Student: The target is the crossover junction endodeoxyribonuclease RuvC from Gloeobacter violaceus, and the binder is an 83-residue minibinder.

Target sequence: MCGMRILGLDPGVAILGYGVLDFFDSAPPVVCDYGIVQTSAKTAFEARLAAIYEDINSLFSAHKPDLVAIEKLFFYKMGNTISVAQARGVVLLCAAQHGVPYVEFSPPQVKLALTGDGRADKRAIQEAVQRELGLITMPKPDDAADALAIALTGWFHHLPPAAREAVPAYSVG

Starting design: QSLVEIVRDARAMNRGERRARLVIVRAELKAIVAEMARAARALLRAETDPGSTREDVERARARYFRSMVAYRRLWIAERALLQ

How does this design sit on the target?

Tutor: The structures and binding effects here may be plausible, but all are computed rather than measured. The binder's third helix supplies most of the interface, running from target Phe105 and Leu112, past Trp155 and Phe156, to the loop holding Asp25 and Ser26. Its first helix also meets that loop, along with target Glu132 and Leu133. Its second helix lies against target Leu159 and the stretch from Val167 to Tyr170.

Student: The first mutation is Phe65Asn, in the third helix. The phenylalanine touches target Phe105, Gln109, Leu112, Ala113, Thr153 and His157. What happens?

Tutor: It is predicted to weaken binding greatly, so the start remains the running best. The binder can no longer be placed reliably. A small polar amide is probably a poor cover for this largely nonpolar patch.

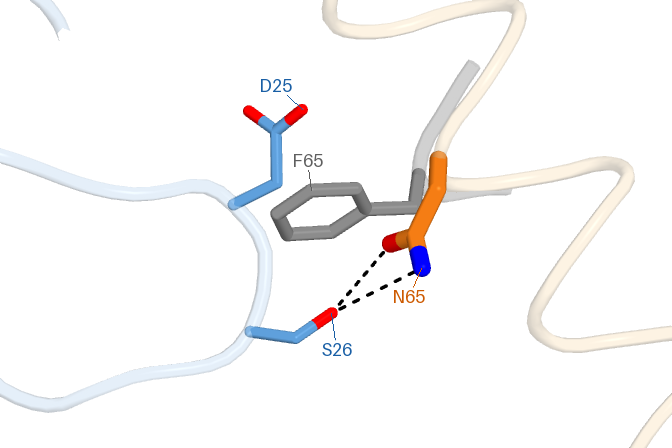
Phe65Asn, with the earlier binder laid onto the new pose, showing the old side chain in gray, the new one in orange and target Asp25 and Ser26 in blue. Here and below, any dashes link polar atoms that lie close in one sampled model; the text counts only contacts that most of the models share.

Student: What about Gln1Tyr with Leu43Phe? Gln1, at the binder's tip, has no steady partner, while Leu43 in the second helix rests on target Tyr170.

Tutor: Computed binding hardly moves, and neither mutation is kept. Tyr1 grazes target Glu132, and Phe43 lies against target Val172 instead of Tyr170. Binder Glu47 also loses its hydrogen bond to that tyrosine, so the design may simply trade contacts.

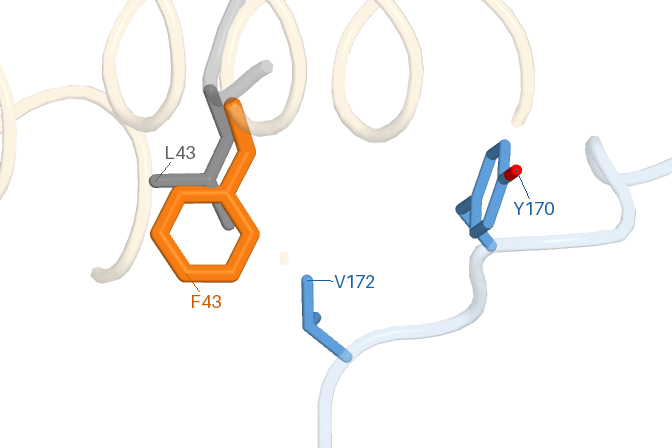
Leu43Phe beside target Tyr170 and Val172.

Student: Arg61Asp reverses a charge in the third helix, where the arginine only brushes target Gln109 and Tyr170. How does it fare?

Tutor: It is predicted to strengthen binding, and this design becomes the running best. Asp61 forms a hydrogen bond with target Gln109. The short carboxylate seems better placed to meet that amide than the long, positive arginine.

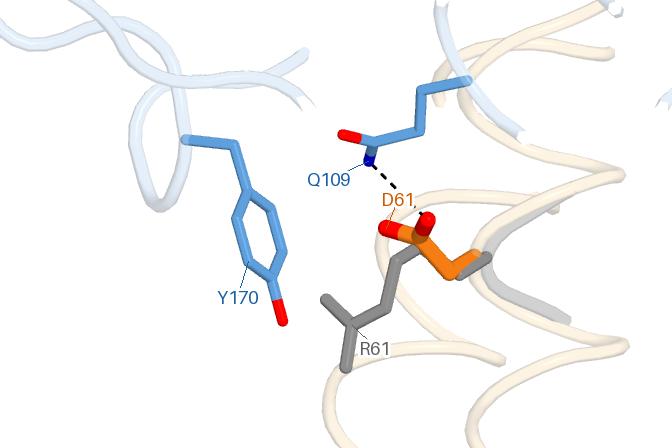
Arg61Asp with target Gln109 and Tyr170.

Student: With Asp61 in place, Phe65Met replaces the ring that lies in the patch around target Phe105 and Leu112. What does that do?

Tutor: Computed binding goes up, and Met65 is carried forward. It still touches target Phe105, Gln109, Leu112 and Ala113, though no longer Thr153 or His157, so the contacts alone don't explain the gain. Perhaps a flexible chain fits more comfortably than the rigid ring while supplying the hydrophobic surface that asparagine lacks.

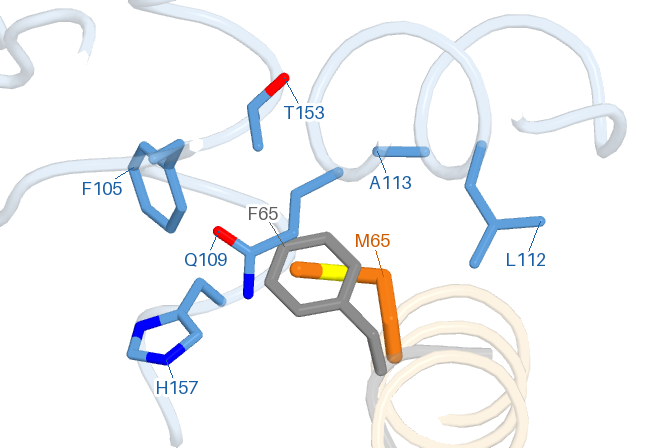
Phe65Met among target Phe105, Gln109, Leu112, Ala113, Thr153 and His157.

Student: Next come Ala62Tyr and Arg73Asp, both in the third helix. Ala62 just reaches target Leu112, and Arg73 makes a salt bridge with target Glu132 while leaning on Phe156.

Tutor: The pair brings a large predicted loss and is dropped. No dependable pose emerges. Aspartate could repel target Glu132, and tyrosine could crowd target Leu112, but the mutations come together, so neither can be blamed alone.

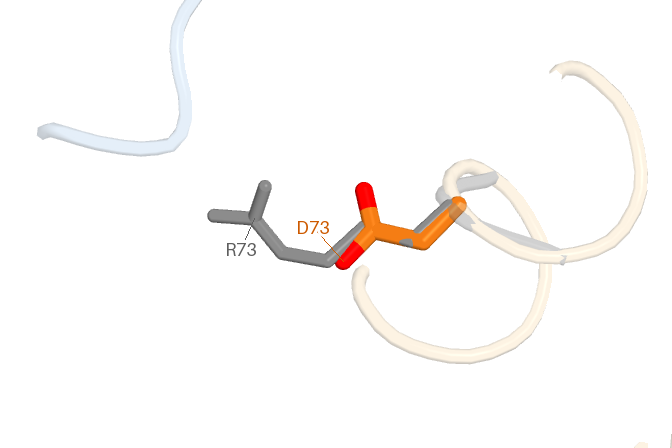
Arg73Asp, with the earlier binder laid onto the new pose.

Student: And Ala37Asn? This second-helix alanine has only glancing contact with target Ala166 and Val167.

Tutor: It is predicted to be harmless but no help, so Ala37 stays. Asn37 hydrogen-bonds to the backbone of target Ala166 and rests against Val167. The new bond may only repay the cost of taking the amide out of water.

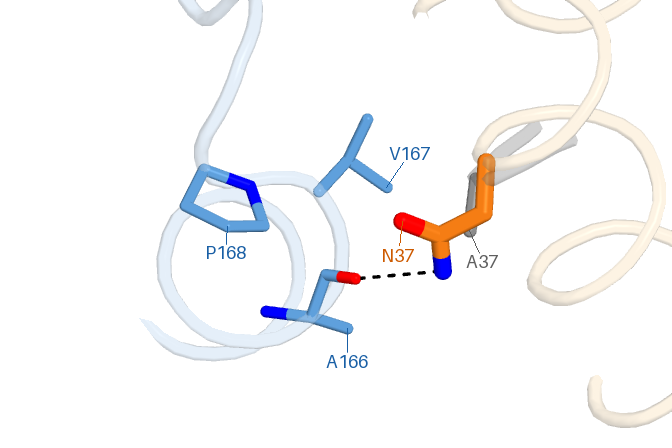
Ala37Asn near target Ala166, Val167 and Pro168.

Student: Binder Arg72, in the third helix, hydrogen-bonds to the backbones of target Trp155 and His158 and lies against Trp155, Phe156 and Pro160. What does Arg72Phe do?

Tutor: Computed binding goes down sharply, and the arginine stays. Phe72 touches the same nonpolar residues, but its ring cannot make those hydrogen bonds, which probably leaves target carbonyls covered and unpartnered. Binder Ser2 also loses its bond to the backbone of target Arg131.

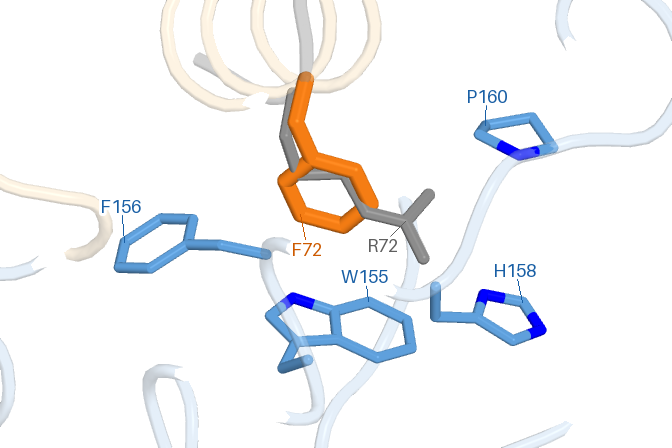
Arg72Phe with target Trp155, Phe156, His158 and Pro160.

Student: How about Arg72Leu, an aliphatic replacement for the same backbone-bonding arginine?

Tutor: This is predicted to be harmful, though less severely, and is not kept. Leu72 fits against target Trp155, Phe156, His158 and Pro160, again without hydrogen bonds. Nonpolar contact alone appears insufficient here.

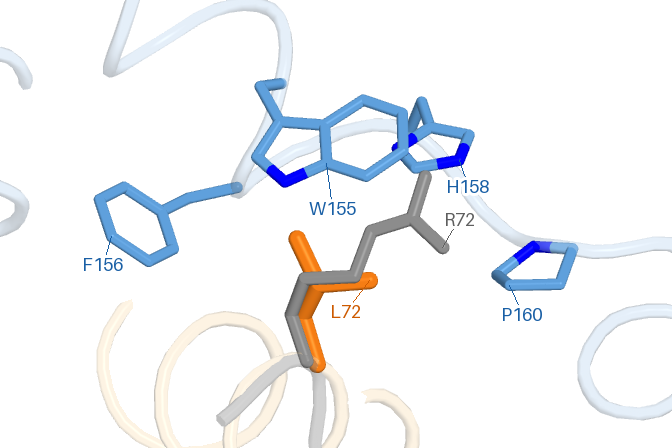
Arg72Leu beside target Trp155, Phe156, His158 and Pro160.

Student: Then Arg72Trp puts a larger ring where the arginine meets target Trp155 and His158. What is the result?

Tutor: Predicted binding is about level with the running best, which keeps Arg72. Trp72 touches the same residues as the leucine but also hydrogen-bonds to the backbone of target His158. Tryptophan has a side-chain NH that phenylalanine and leucine lack, suggesting that this site needs a hydrogen-bond donor more than a charge.

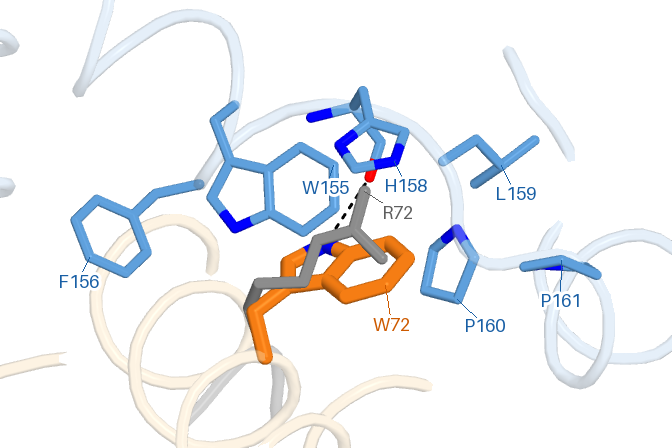
Arg72Trp among target Trp155, Phe156, His158, Leu159, Pro160 and Pro161.

Student: In the first helix, Arg11 hydrogen-bonds to the backbone of target Ser26. What follows from Arg11Ile?

Tutor: There is no clear predicted gain or loss, and Arg11 remains. Ile11 has no lasting contact with the target, while binder Gln83 picks up a bond to the Ser26 backbone. That may compensate, or the original bond may contribute little.

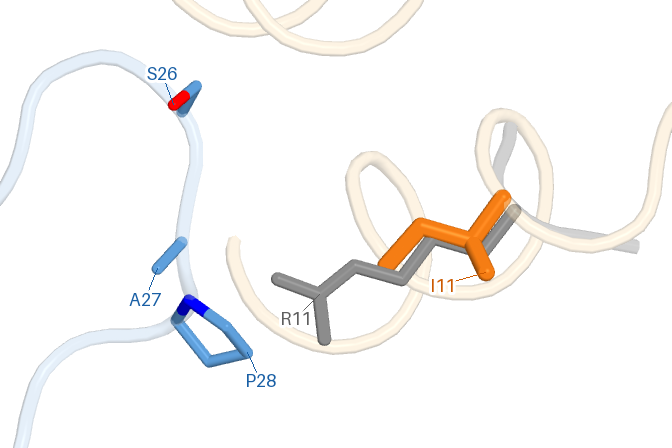
Arg11Ile near target Ser26, Ala27 and Pro28.

Student: The next design combines Val33Phe and Arg66Phe. Val33 in the second helix skims target Ala166, and Arg66 in the third rests on target Leu112.

Tutor: Computed binding stays about the same, so both are left behind. Phe33 reaches target Ala163, Ala166 and Val167, but Phe66 scarcely meets target Leu112, and binder Trp75 loses touch with target Asp25 and Trp155. The added and lost contacts may cancel.

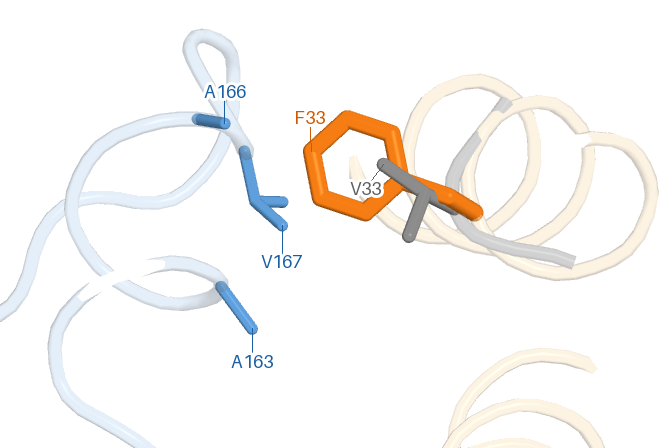
Val33Phe with target Ala163, Ala166 and Val167.

Student: Asp61Asn removes the charge from the binder residue that hydrogen-bonds to target Gln109. Does that matter?

Tutor: The swap is predicted to be harmless, with no advantage, and Asp61 stays. Asn61 bonds to target Gln109 too. The earlier gain therefore probably reflects that bond, or the removal of arginine, more than the negative charge.

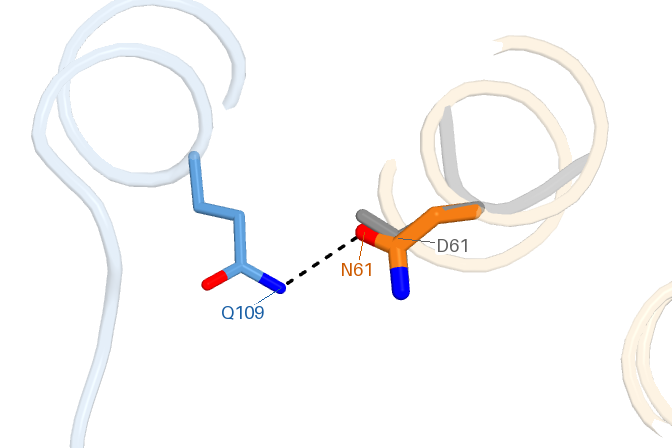
Asp61Asn beside target Gln109.

Student: What about Arg72Lys with Arg79Asn? Arg72 bonds to the target backbone at Trp155 and His158. Arg79, late in the third helix, touches target Asp25 and Ser26 and forms a salt bridge with the aspartate.

Tutor: Together they give a slight predicted gain, and both join the running best. Binder Lys72 preserves the backbone bonds, consistent with the need for a donor. Asn79 still touches target Asp25 and Ser26, exchanging the salt bridge for a hydrogen bond to the Asp25 backbone. Which mutation supplies the gain is unresolved.

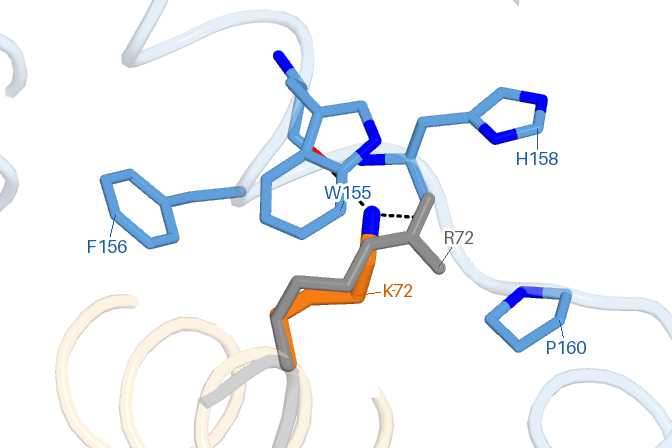
Arg72Lys with target Trp155, Phe156, His158 and Pro160.

Student: On that background come Arg66Val and Trp75Phe, in the third helix. Arg66 lies on target Leu112, and Trp75 on target Asp25, Trp155 and Pro160.

Tutor: Predicted binding is essentially unchanged, and neither is adopted. Val66 maintains contact with target Leu112, while Phe75 holds target Asp25 and Pro160 but gives up Trp155. The smaller side chains seem to cover enough of the same surface.

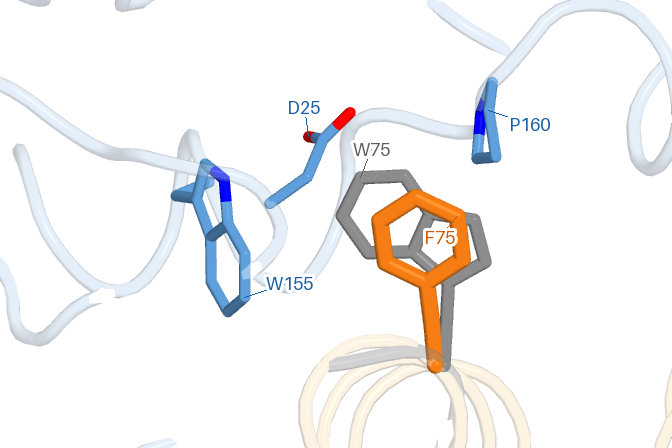
Trp75Phe near target Asp25, Trp155 and Pro160.

Student: Ala37Phe and Tyr71Trp both add bulk. Ala37 lightly touches target Ala166 and Val167, and Tyr71 in the third helix sits against target Leu159, Pro160 and Ala163. How do they do?

Tutor: They leave computed binding roughly where it is, and the running best stands. Phe37 meets target Pro168, and Trp71 adds target Val167 to the tyrosine's partners. However, binder Leu3 and Ile76 lose contact with target Trp155, which may offset the additions.

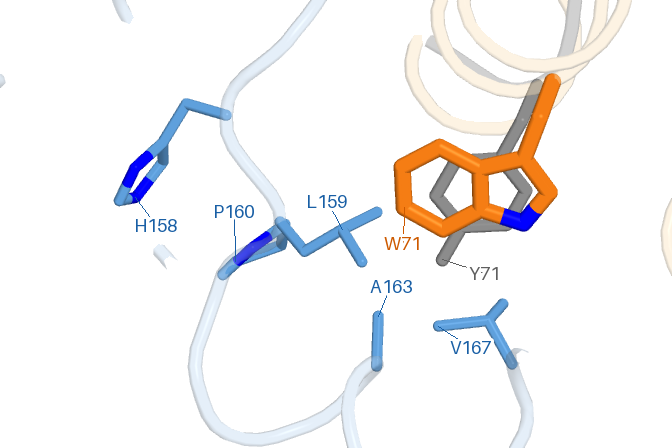
Tyr71Trp among target His158, Leu159, Pro160, Ala163 and Val167.

Student: Ile76Leu moves a branch point in a third-helix residue that touches target Asp25 and Trp155. What is the effect?

Tutor: It is predicted to be neutral, so Ile76 is retained. Leu76 stays against target Trp155 and meets Ser26 in place of Asp25. Either hydrophobic shape apparently serves.

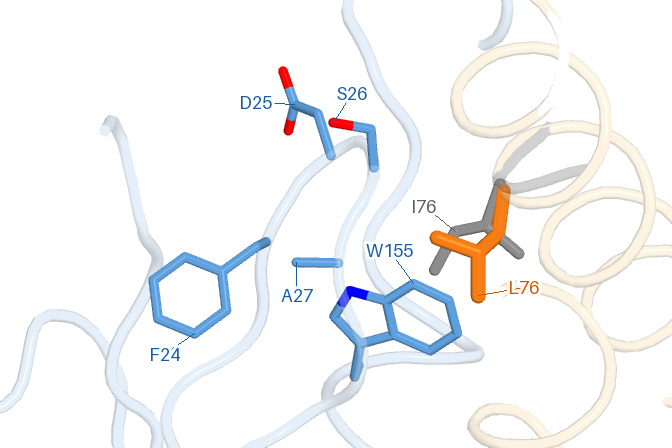
Ile76Leu with target Phe24, Asp25, Ser26, Ala27 and Trp155.

Student: And Asn79His? The asparagine touches target Asp25 and Ser26 and bonds to the Asp25 backbone.

Tutor: Computed binding holds about steady, and Asn79 stays. His79 touches both target residues without the hydrogen bond, which suggests that this bond is dispensable.

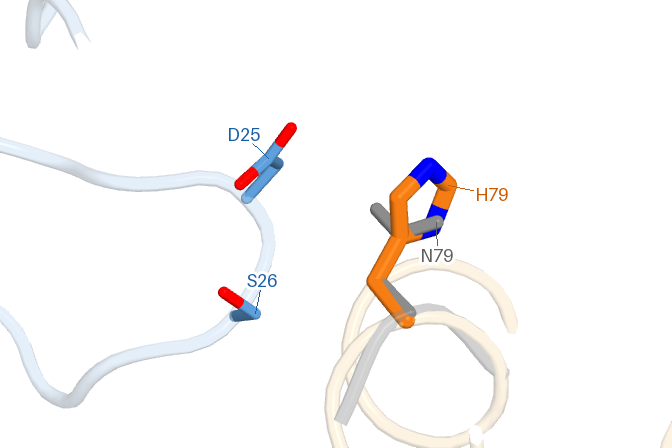
Asn79His beside target Asp25 and Ser26.

Student: Which design is best overall?

Tutor: The one carrying Arg61Asp, Phe65Met, Arg72Lys and Arg79Asn. It is predicted to bind far better than the start, and its interface is modelled with confidence.

Its sequence is: QSLVEIVRDARAMNRGERRARLVIVRAELKAIVAEMARAARALLRAETDPGSTREDVERADARYMRSMVAYKRLWIAENALLQ

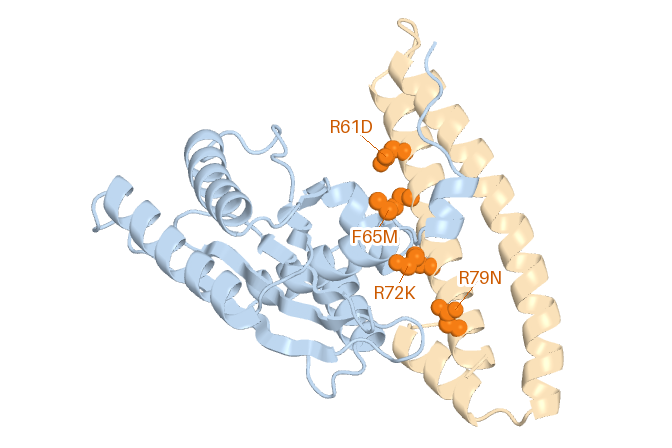
The whole final complex, with the target in pale blue, the binder in pale orange and the side chains that differ from the start as orange spheres.

Student: So what does this target want from a binder?

Tutor: The predictions favor a helix that combines hydrophobic contact with well-placed hydrogen bonds. At binder position 65 they favor a nonpolar side chain against target Phe105, Leu112 and Ala113, with methionine ahead of phenylalanine. At 61, aspartate or asparagine suits target Gln109. At 72 they favor a donor that reaches the target backbone around His158, such as lysine, arginine or tryptophan.

The best design also keeps binder Leu3, Val69 and Ile76 around target Trp155 and Phe156, and binder Arg73 paired with target Glu132, though their individual contributions are not established. Binder positions 11, 37, 66 and 79 look tolerant, and extra bulk on the second helix brings no predicted gain in the combinations tried.

The predictions argue against a small polar residue at 65, a purely nonpolar one at 72, and the combination of a bulky residue at 62 with an acidic one at 73.